Target: Antibiotic biosynthesis monooxygenase, from Actinomycetota: MDPLYLVAVIKPKAEGAATVREFLDSMIAATRDEDGCEMYDLVVGDDDPSTWLMIEKWSSREHWDAHMVTPHVAKGNEALAGLLREPTELRFYSAK
Binder, starting design: SALEELEEALRGMNEAELRRALAEVVRERKAAGPLSEEEREFWKEVLKIFRRAFIEADRREANQ

The predicted pose of the binder on its target:
Amino acid sequence: MDPLYLVAVIKPKAEGAATVREFLDSMIAATRDEDGCEMYDLVVGDDDPSTWLMIEKWSSREHWDAHMVTPHVAKGNEALAGLLREPTELRFYSAK
Amino acid sequence: SALEELEEALRGMNEAELRRALAEVVRERKAAGPLSEEEREFWKEVLKIFRRAFIEADRREANQ
Repeated sequence: MDPLYLVAVIKPKAEGAATVREFLDSMIAATRDEDGCEMYDLVVGDDDPSTWLMIEKWSSREHWDAHMVTPHVAKGNEALAGLLREPTELRFYSAK
Repeated sequence: SALEELEEALRGMNEAELRRALAEVVRERKAAGPLSEEEREFWKEVLKIFRRAFIEADRREANQ
């Protein structure tokens, strides 16, 4: 129904960052082809380059739910589990 | 049940077929409008069925 906005906070270990970036690049390409994906952009904090954000917008919560069950997300999450300083945090937002 | 019928219908589908089926289910779910709590719980079960189907399809492809 309503658009879903969220930020995924990704904190790669220094020694894993290149590998994390490679997996994220593959996930980004697959995700942008998904029905309902309106924005899926990887950005970095200028003041903290060790923290990356995936800025996401989906046509609906249901589109994002479908995204979360896809193989490219599942494979990505498994591959990244040992390469992050913390589990990926999801922060959800509503448009004003 | 509707959930058992869905899981049986997805059995054997490859990834491309599953992606199309999932997109159709999402479209239908969105067109039906706001969810009651019972409908949201049903939706979660639908998603679990798709997750299992994707895993099975990936396993079959890896074994070919």
Every structure and every change in binding described here is computed by a model that judges predicted interfaces; none is measured.

## Mutant 1: Pro34 and Trp43

What happens when two binder residues change together, Pro34 to Glu in a loop and Trp43 to Phe in helix 3?

Prediction: the effect is strongly negative, and the starting design stays the reference. In it, the binder's Trp43 lies against the target's Glu62 and Asp65 and hydrogen-bonds to Asp65, while Pro34 only grazes Met1. The mutant has no reliable modelled pose. Phe cannot make a side-chain hydrogen bond, which may contribute, but the two mutations are not separated.

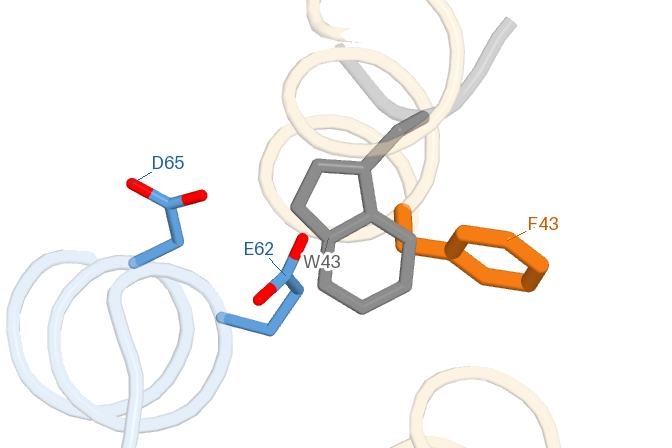
Trp43 to Phe beside the target's Glu62 and Asp65, laid onto the earlier design's pose, with the old side chain gray, the new one orange and the target blue. Throughout, dashed lines are the polar contacts of just the one model drawn; the description keeps to bonds found in a majority of the models.

## Mutant 2: Glu15 and Arg40

How does the binder respond to Glu15 to His in helix 2 plus Arg40 to Glu in helix 3?

Prediction: this mutant ranks lower, so the reference is unchanged. His15 still rests on the target's Pro71, as Glu15 does, and position 40 has no steady contact before or after. The visible loss is elsewhere: the binder's Arg19 no longer hydrogen-bonds to the target's His72. That loss may explain the drop, though either mutation could be behind it.

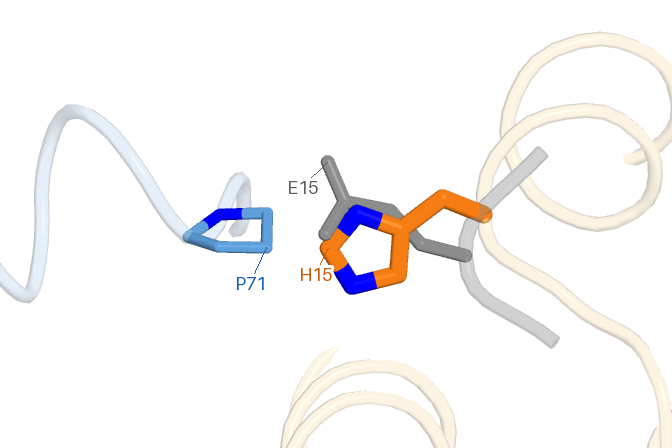
Glu15 to His, with the target's Pro71.

## Mutant 3: Glu39, Arg51 and Asp58

Three mutations fall in the binder's helix 3: Glu39 to Gly, Arg51 to Lys and Asp58 to Glu. What do they do together?

Prediction: they strengthen binding, and all three are carried into the new reference. Lys51 keeps the contact with the target's Val69, and Glu58 keeps the salt bridge to Lys75, as expected when charge is conserved. Position 39 touches nothing steadily. Two contacts appear elsewhere, binder Lys30 on target Ser60 and binder Phe54 on target Thr70. These may help, but no single mutation can be credited.

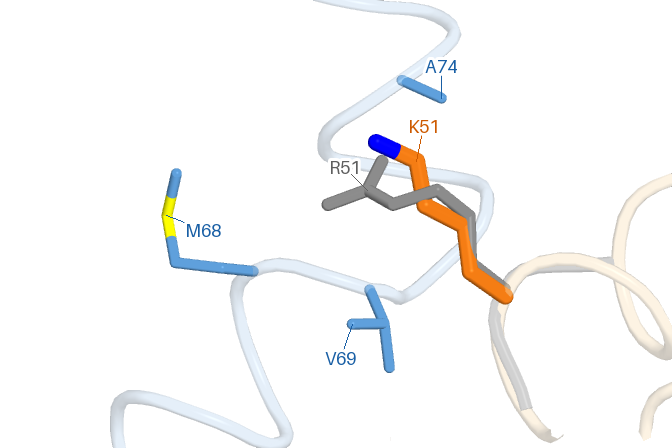
Arg51 to Lys, with the target's Met68, Val69 and Ala74.

## Mutant 4: Glu28 and Phe50

Is the binder better or worse off with Glu28 to Ala in helix 2 and Phe50 to Val in helix 3?

Prediction: the pair is beneficial, and both mutations join the reference. Neither site matters much by direct contact: residue 28 has no steady partner, and residue 50 only brushes the target's Val69 before and after. Around them, binder Leu22 gains contact with Val69 while Phe54 loses it. That exchange does not clearly explain the gain.

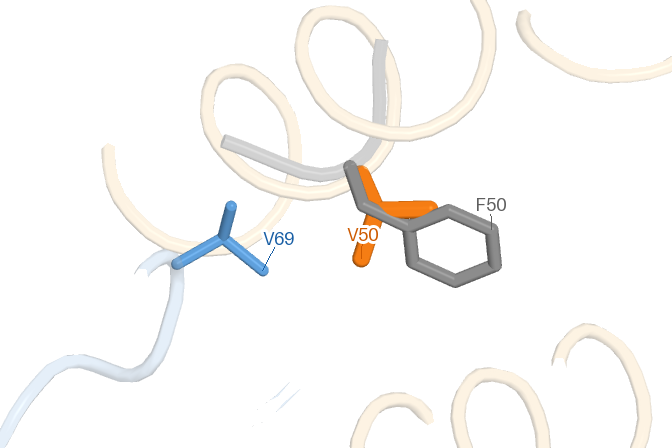
Phe50 to Val, with the target's Val69.

## Mutant 5: Ile49 and Ile55

What follows from Ile49 to Val and Ile55 to Glu, both in the binder's helix 3?

Prediction: the result is neutral, and the reference stays as it is. Neither position holds a steady contact with the target, before or after. Even swapping an apolar side chain for a charged one at 55 leaves the ranking about level, which fits a site away from the interface.

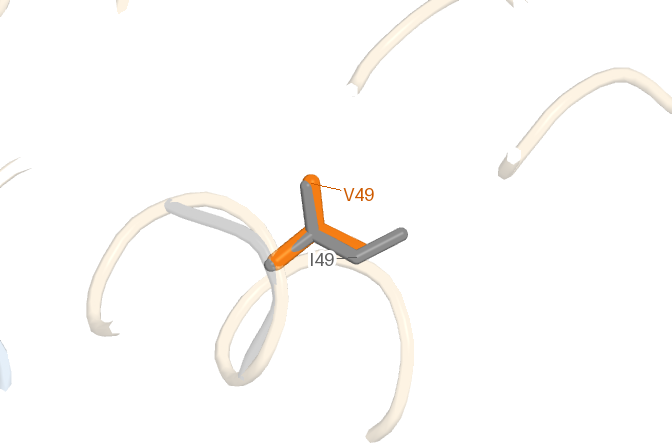
Ile49 to Val, with no target residue close enough to be drawn.

## Mutant 6: Leu22 and Glu58

Can the binder take Leu22 to Phe in helix 2 together with Glu58 to Arg in helix 3?

Prediction: binding is greatly weakened, and the reference holds. There, Leu22 sits on the target's Ala66 and Val69, and Glu58 forms a salt bridge with Lys75. The model finds no trustworthy placement for the mutant. Arg58 would set positive charge against positive Lys75, a likely problem, but the bulkier Phe22 may matter too.

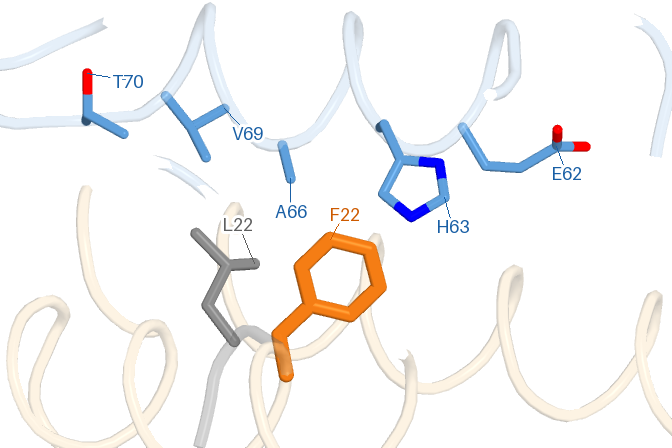
Leu22 to Phe, with the target's Glu62, His63, Ala66, Val69 and Thr70.

## Mutant 7: Glu15 and Lys30

What do two aromatic residues do in the binder's helix 2, with Glu15 to Tyr and Lys30 to Phe?

Prediction: the mutant ranks far lower, leaving the reference in place. Glu15 normally contacts the target's Pro71, and Lys30 contacts Ser60 and His63; with both replaced, the modelled complex is no longer dependable. Both new side chains are bulky, which could disturb the fit, but the contacts do not show which one does the harm.

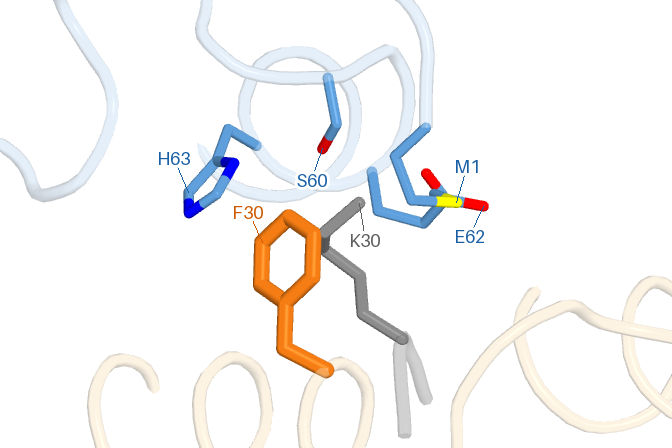
Lys30 to Phe, with the target's Met1, Ser60, Glu62 and His63.

## Mutant 8: Arg19 and Phe54

How does the binder fare with two lysines, Arg19 to Lys in helix 2 and Phe54 to Lys in helix 3?

Prediction: the pair is severely deleterious, and the reference does not move. Arg19 hydrogen-bonds to the target's His72, and Phe54 covers Thr70 and Pro71. No convincing pose survives the change. Losing an apolar aromatic beside Pro71 is a plausible cause, since Lys19 at least keeps the positive charge, but the mutations are not tested apart.

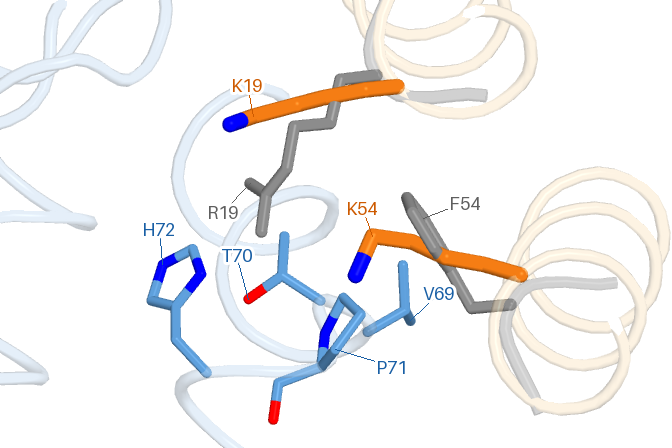
Arg19 to Lys and Phe54 to Lys, laid onto the earlier design's pose, with the target's Val69, Thr70, Pro71 and His72.

## Mutant 9: Arg19 and Leu47

Does the interface accept Arg19 to Glu in helix 2 and Leu47 to Tyr in helix 3 of the binder?

Prediction: the effect is strongly negative, so the reference remains. Arg19's hydrogen bond to the target's His72 and Leu47's contact with Asp65 both belong to a pose the model can no longer support. Glu19 reverses the charge and Tyr47 adds bulk; either could be responsible.

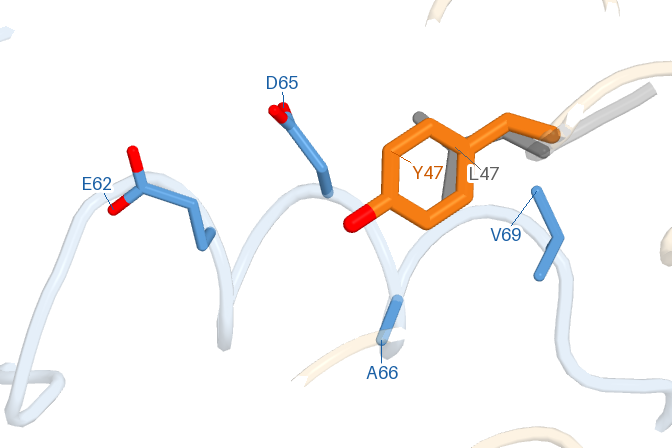
Leu47 to Tyr, with the target's Glu62, Asp65, Ala66 and Val69.

## Mutant 10: Arg19, Leu47 and Glu58

What if the binder combines Arg19 to Lys in helix 2 with Leu47 to Lys and Glu58 to Asp in helix 3?

Prediction: the trio is expected to weaken binding greatly, and none is kept. The reference contacts are Arg19 with the target's His72, Leu47 with Asp65 and Glu58 with Lys75; the mutant yields no dependable pose. Charge is conserved at 19 and 58, and the starting design already pairs Asp58 with Lys75. Suspicion therefore leans toward Lys47, but the contacts do not prove it.

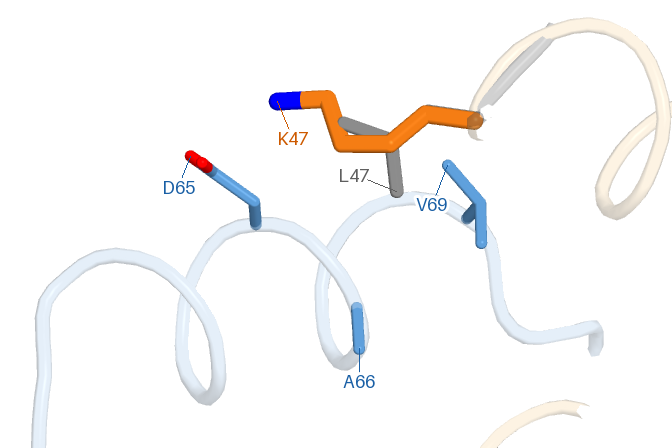
Leu47 to Lys, laid onto the earlier design's pose, with the target's Asp65, Ala66 and Val69.

## Mutant 11: Glu15, Val26 and Arg29

Three mutations share the binder's helix 2: Glu15 to Lys, Val26 to Leu and Arg29 to Glu. What is their joint effect?

Prediction: the mutant falls far below the reference, which is retained. Arg29 forms a salt bridge with the target's Glu62, Val26 lies on Glu62 and His63, and Glu15 meets Pro71. The complex is no longer modelled with confidence. Glu29 would face Glu62 with like charge, a probable contributor among three mutations.

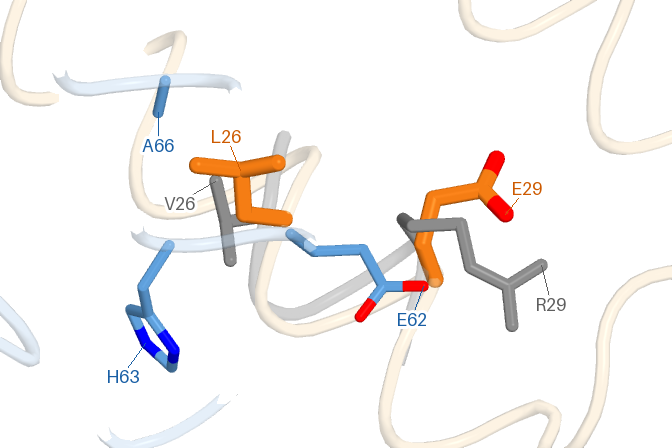
Val26 to Leu and Arg29 to Glu, laid onto the earlier design's pose, with the target's Glu62, His63 and Ala66.

## Mutant 12: Lys51 and Glu58

What changes in the binder's helix 3 with Lys51 to Arg and Glu58 to Tyr?

Prediction: this pair is highly deleterious, and the reference stands. Here the contacts can still be read. Arg51 remains on the target's Val69, as Lys51 does, while Tyr58 touches Lys75 without the salt bridge Glu58 makes. The lost charge pairing is the likelier reason, because the starting design also carries Arg51.

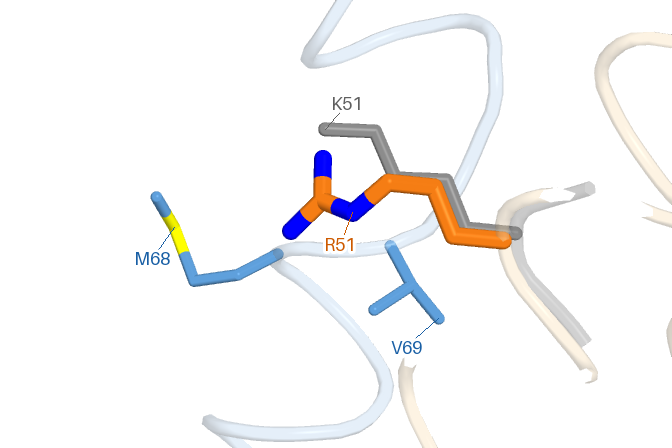
Lys51 to Arg, with the target's Met68 and Val69.

## Mutant 13: Arg19, Leu47 and Phe54

How does the binder cope with Arg19 to Phe in helix 2, plus Leu47 to Tyr and Phe54 to Arg in helix 3?

Prediction: it ranks far lower than the reference, which carries on unchanged. Three contacts are put at risk: Arg19 with the target's His72, Leu47 with Asp65, and Phe54 with Thr70 and Pro71. The model cannot settle the mutant's pose. Phe19 gives up a charged, hydrogen-bonding side chain, and Arg54 gives up an apolar one; their shares are unknown.

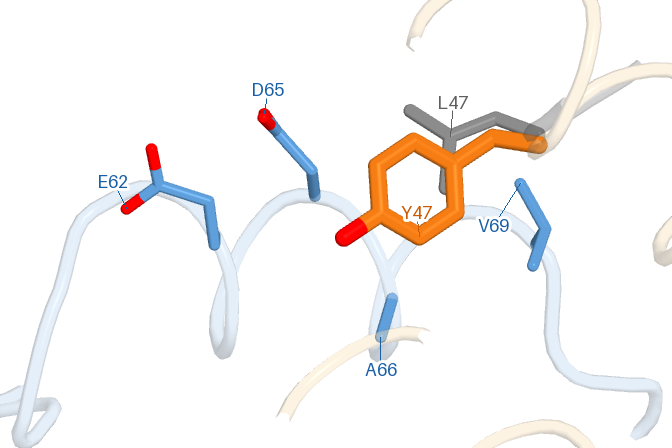
Leu47 to Tyr, laid onto the earlier design's pose, with the target's Glu62, Asp65, Ala66 and Val69.

## Mutant 14: Ala23 and Lys30

What do Ala23 to Arg and Lys30 to Leu, both in the binder's helix 2, do to the interface?

Prediction: the pair strengthens binding, and both mutations enter the reference. Ala23 only grazes the target's Asp35, whereas Arg23 lies firmly against it, a sensible match of opposite charges. Residue 30 trades Ser60 and His63 for Met1 and Glu62, where apolar Leu suits Met1. The gain belongs to the pair.

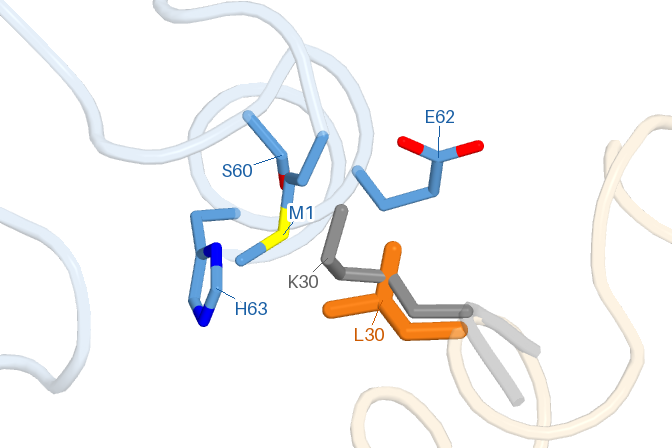
Lys30 to Leu, with the target's Met1, Ser60, Glu62 and His63.

## Mutant 15: Arg19 and Leu47

Will Arg19 to Trp in helix 2 and Leu47 to Asn in helix 3 suit the binder?

Prediction: the effect is strongly negative, and the reference is kept. In it, Arg19 hydrogen-bonds to the target's His72, and Leu47 now reaches both Asp65 and Val69. The mutant's pose is unreliable. Polar Asn47 is a poorer partner for apolar Val69, one possible reason alongside the loss of Arg19.

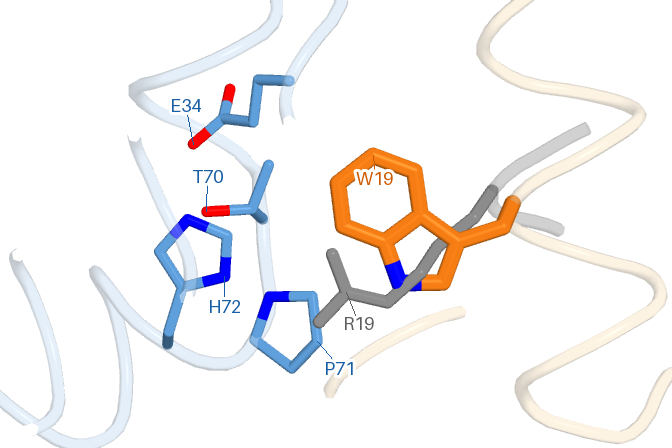
Arg19 to Trp, with the target's Glu34, Thr70, Pro71 and His72.

## Mutant 16: Glu15 and Glu58

What if two acidic binder residues turn basic, Glu15 to Arg in helix 2 and Glu58 to Arg in helix 3?

Prediction: binding is much weaker, and the reference survives. Its Glu15 contacts the target's Pro71, while Glu58 now makes only a marginal contact with Lys75. No firm pose emerges for the mutant. Arg58 near Lys75 again brings like charges together, a reasonable but unisolated explanation.

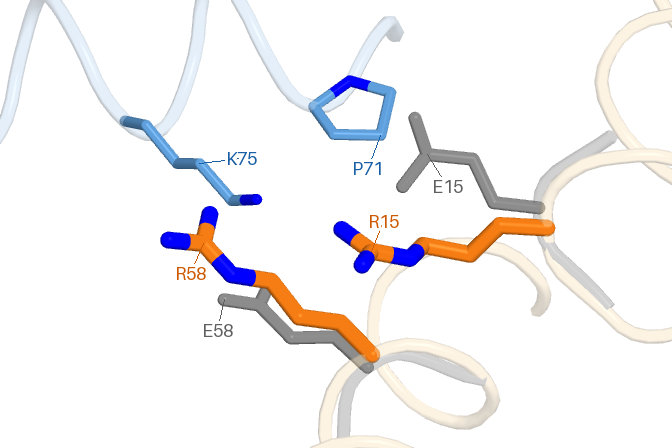
Glu15 to Arg and Glu58 to Arg, laid onto the earlier design's pose, with the target's Pro71 and Lys75.

## Mutant 17: Leu22 and Leu47

Can the binder replace two leucines, with Leu22 to Glu in helix 2 and Leu47 to Tyr in helix 3?

Prediction: the pair is severely deleterious, and the reference is unchanged. Leu22 covers the target's Ala66 and Val69, and Leu47 covers Asp65 and Val69; the model loses confidence in the complex when both change. A charged Glu22 against apolar Ala66 and Val69 is a likely fault, though Tyr47 may share the blame.

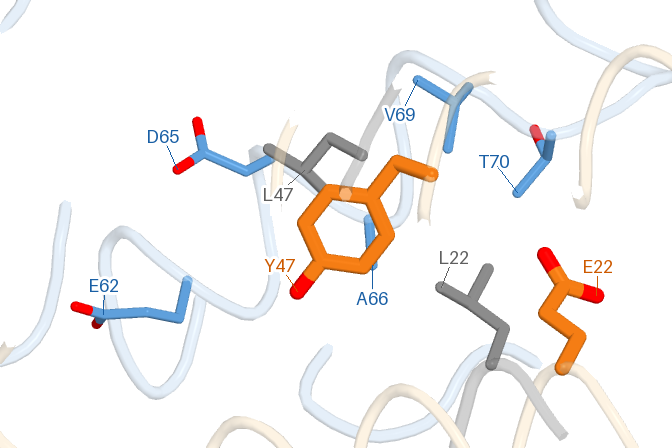
Leu22 to Glu and Leu47 to Tyr, with the target's Glu62, Asp65, Ala66, Val69 and Thr70.

## The final design

Which design ranks highest overall? It is the reference formed at mutant 14, predicted to bind far more strongly than the start. It carries Ala23 to Arg, Glu28 to Ala, Lys30 to Leu, Glu39 to Gly, Phe50 to Val, Arg51 to Lys and Asp58 to Glu.

Final design: SALEELEEALRGMNEAELRRALREVVRARLAAGPLSEEGREFWKEVLKIVKRAFIEAERREANQ

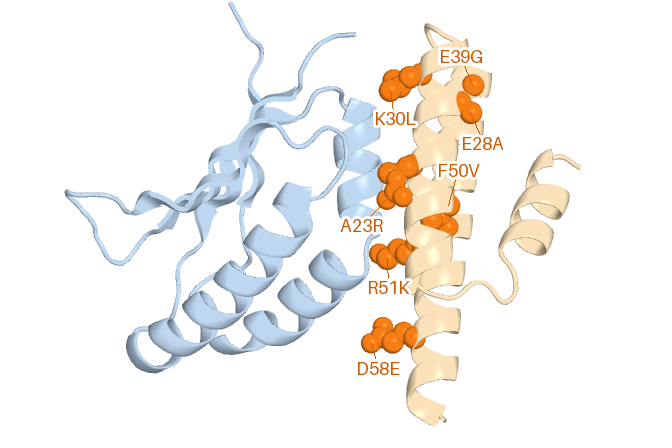
The whole final complex, with the target pale blue, the binder pale orange, and the side chains that differ from the start as orange spheres.

## What does this target want from a binder?

The predictions favor two binder helices with an apolar center and charges matched around it. Leu22, Leu47 and Phe54 cover the target's Ala66, Val69 and Pro71; every mutant that alters one of them ranks far lower, always alongside another mutation. Val26 and Trp43 add contacts around Glu62, and Trp43 also hydrogen-bonds to Asp65, so both look worth keeping.

At the edges, charge matters. Arg23 and Arg27 face the target's Asp35, and Arg29 pairs with Glu62. Arg19 hydrogen-bonds to His72, and no mutant replacing it does well, even with Lys. An acidic residue at 58 suits Lys75; Arg or Tyr there appears only in mutants that rank far lower. Glu15 is best left alone on present evidence.

Position 30 favors Leu over Lys in a winning pair, while Phe appears only in a losing one. Position 51 accepts Lys or Arg, and positions 49 and 55 seem free to vary. What to avoid is charge or added bulk in the apolar center and like charges facing each other, bearing in mind that no mutation here is tested alone.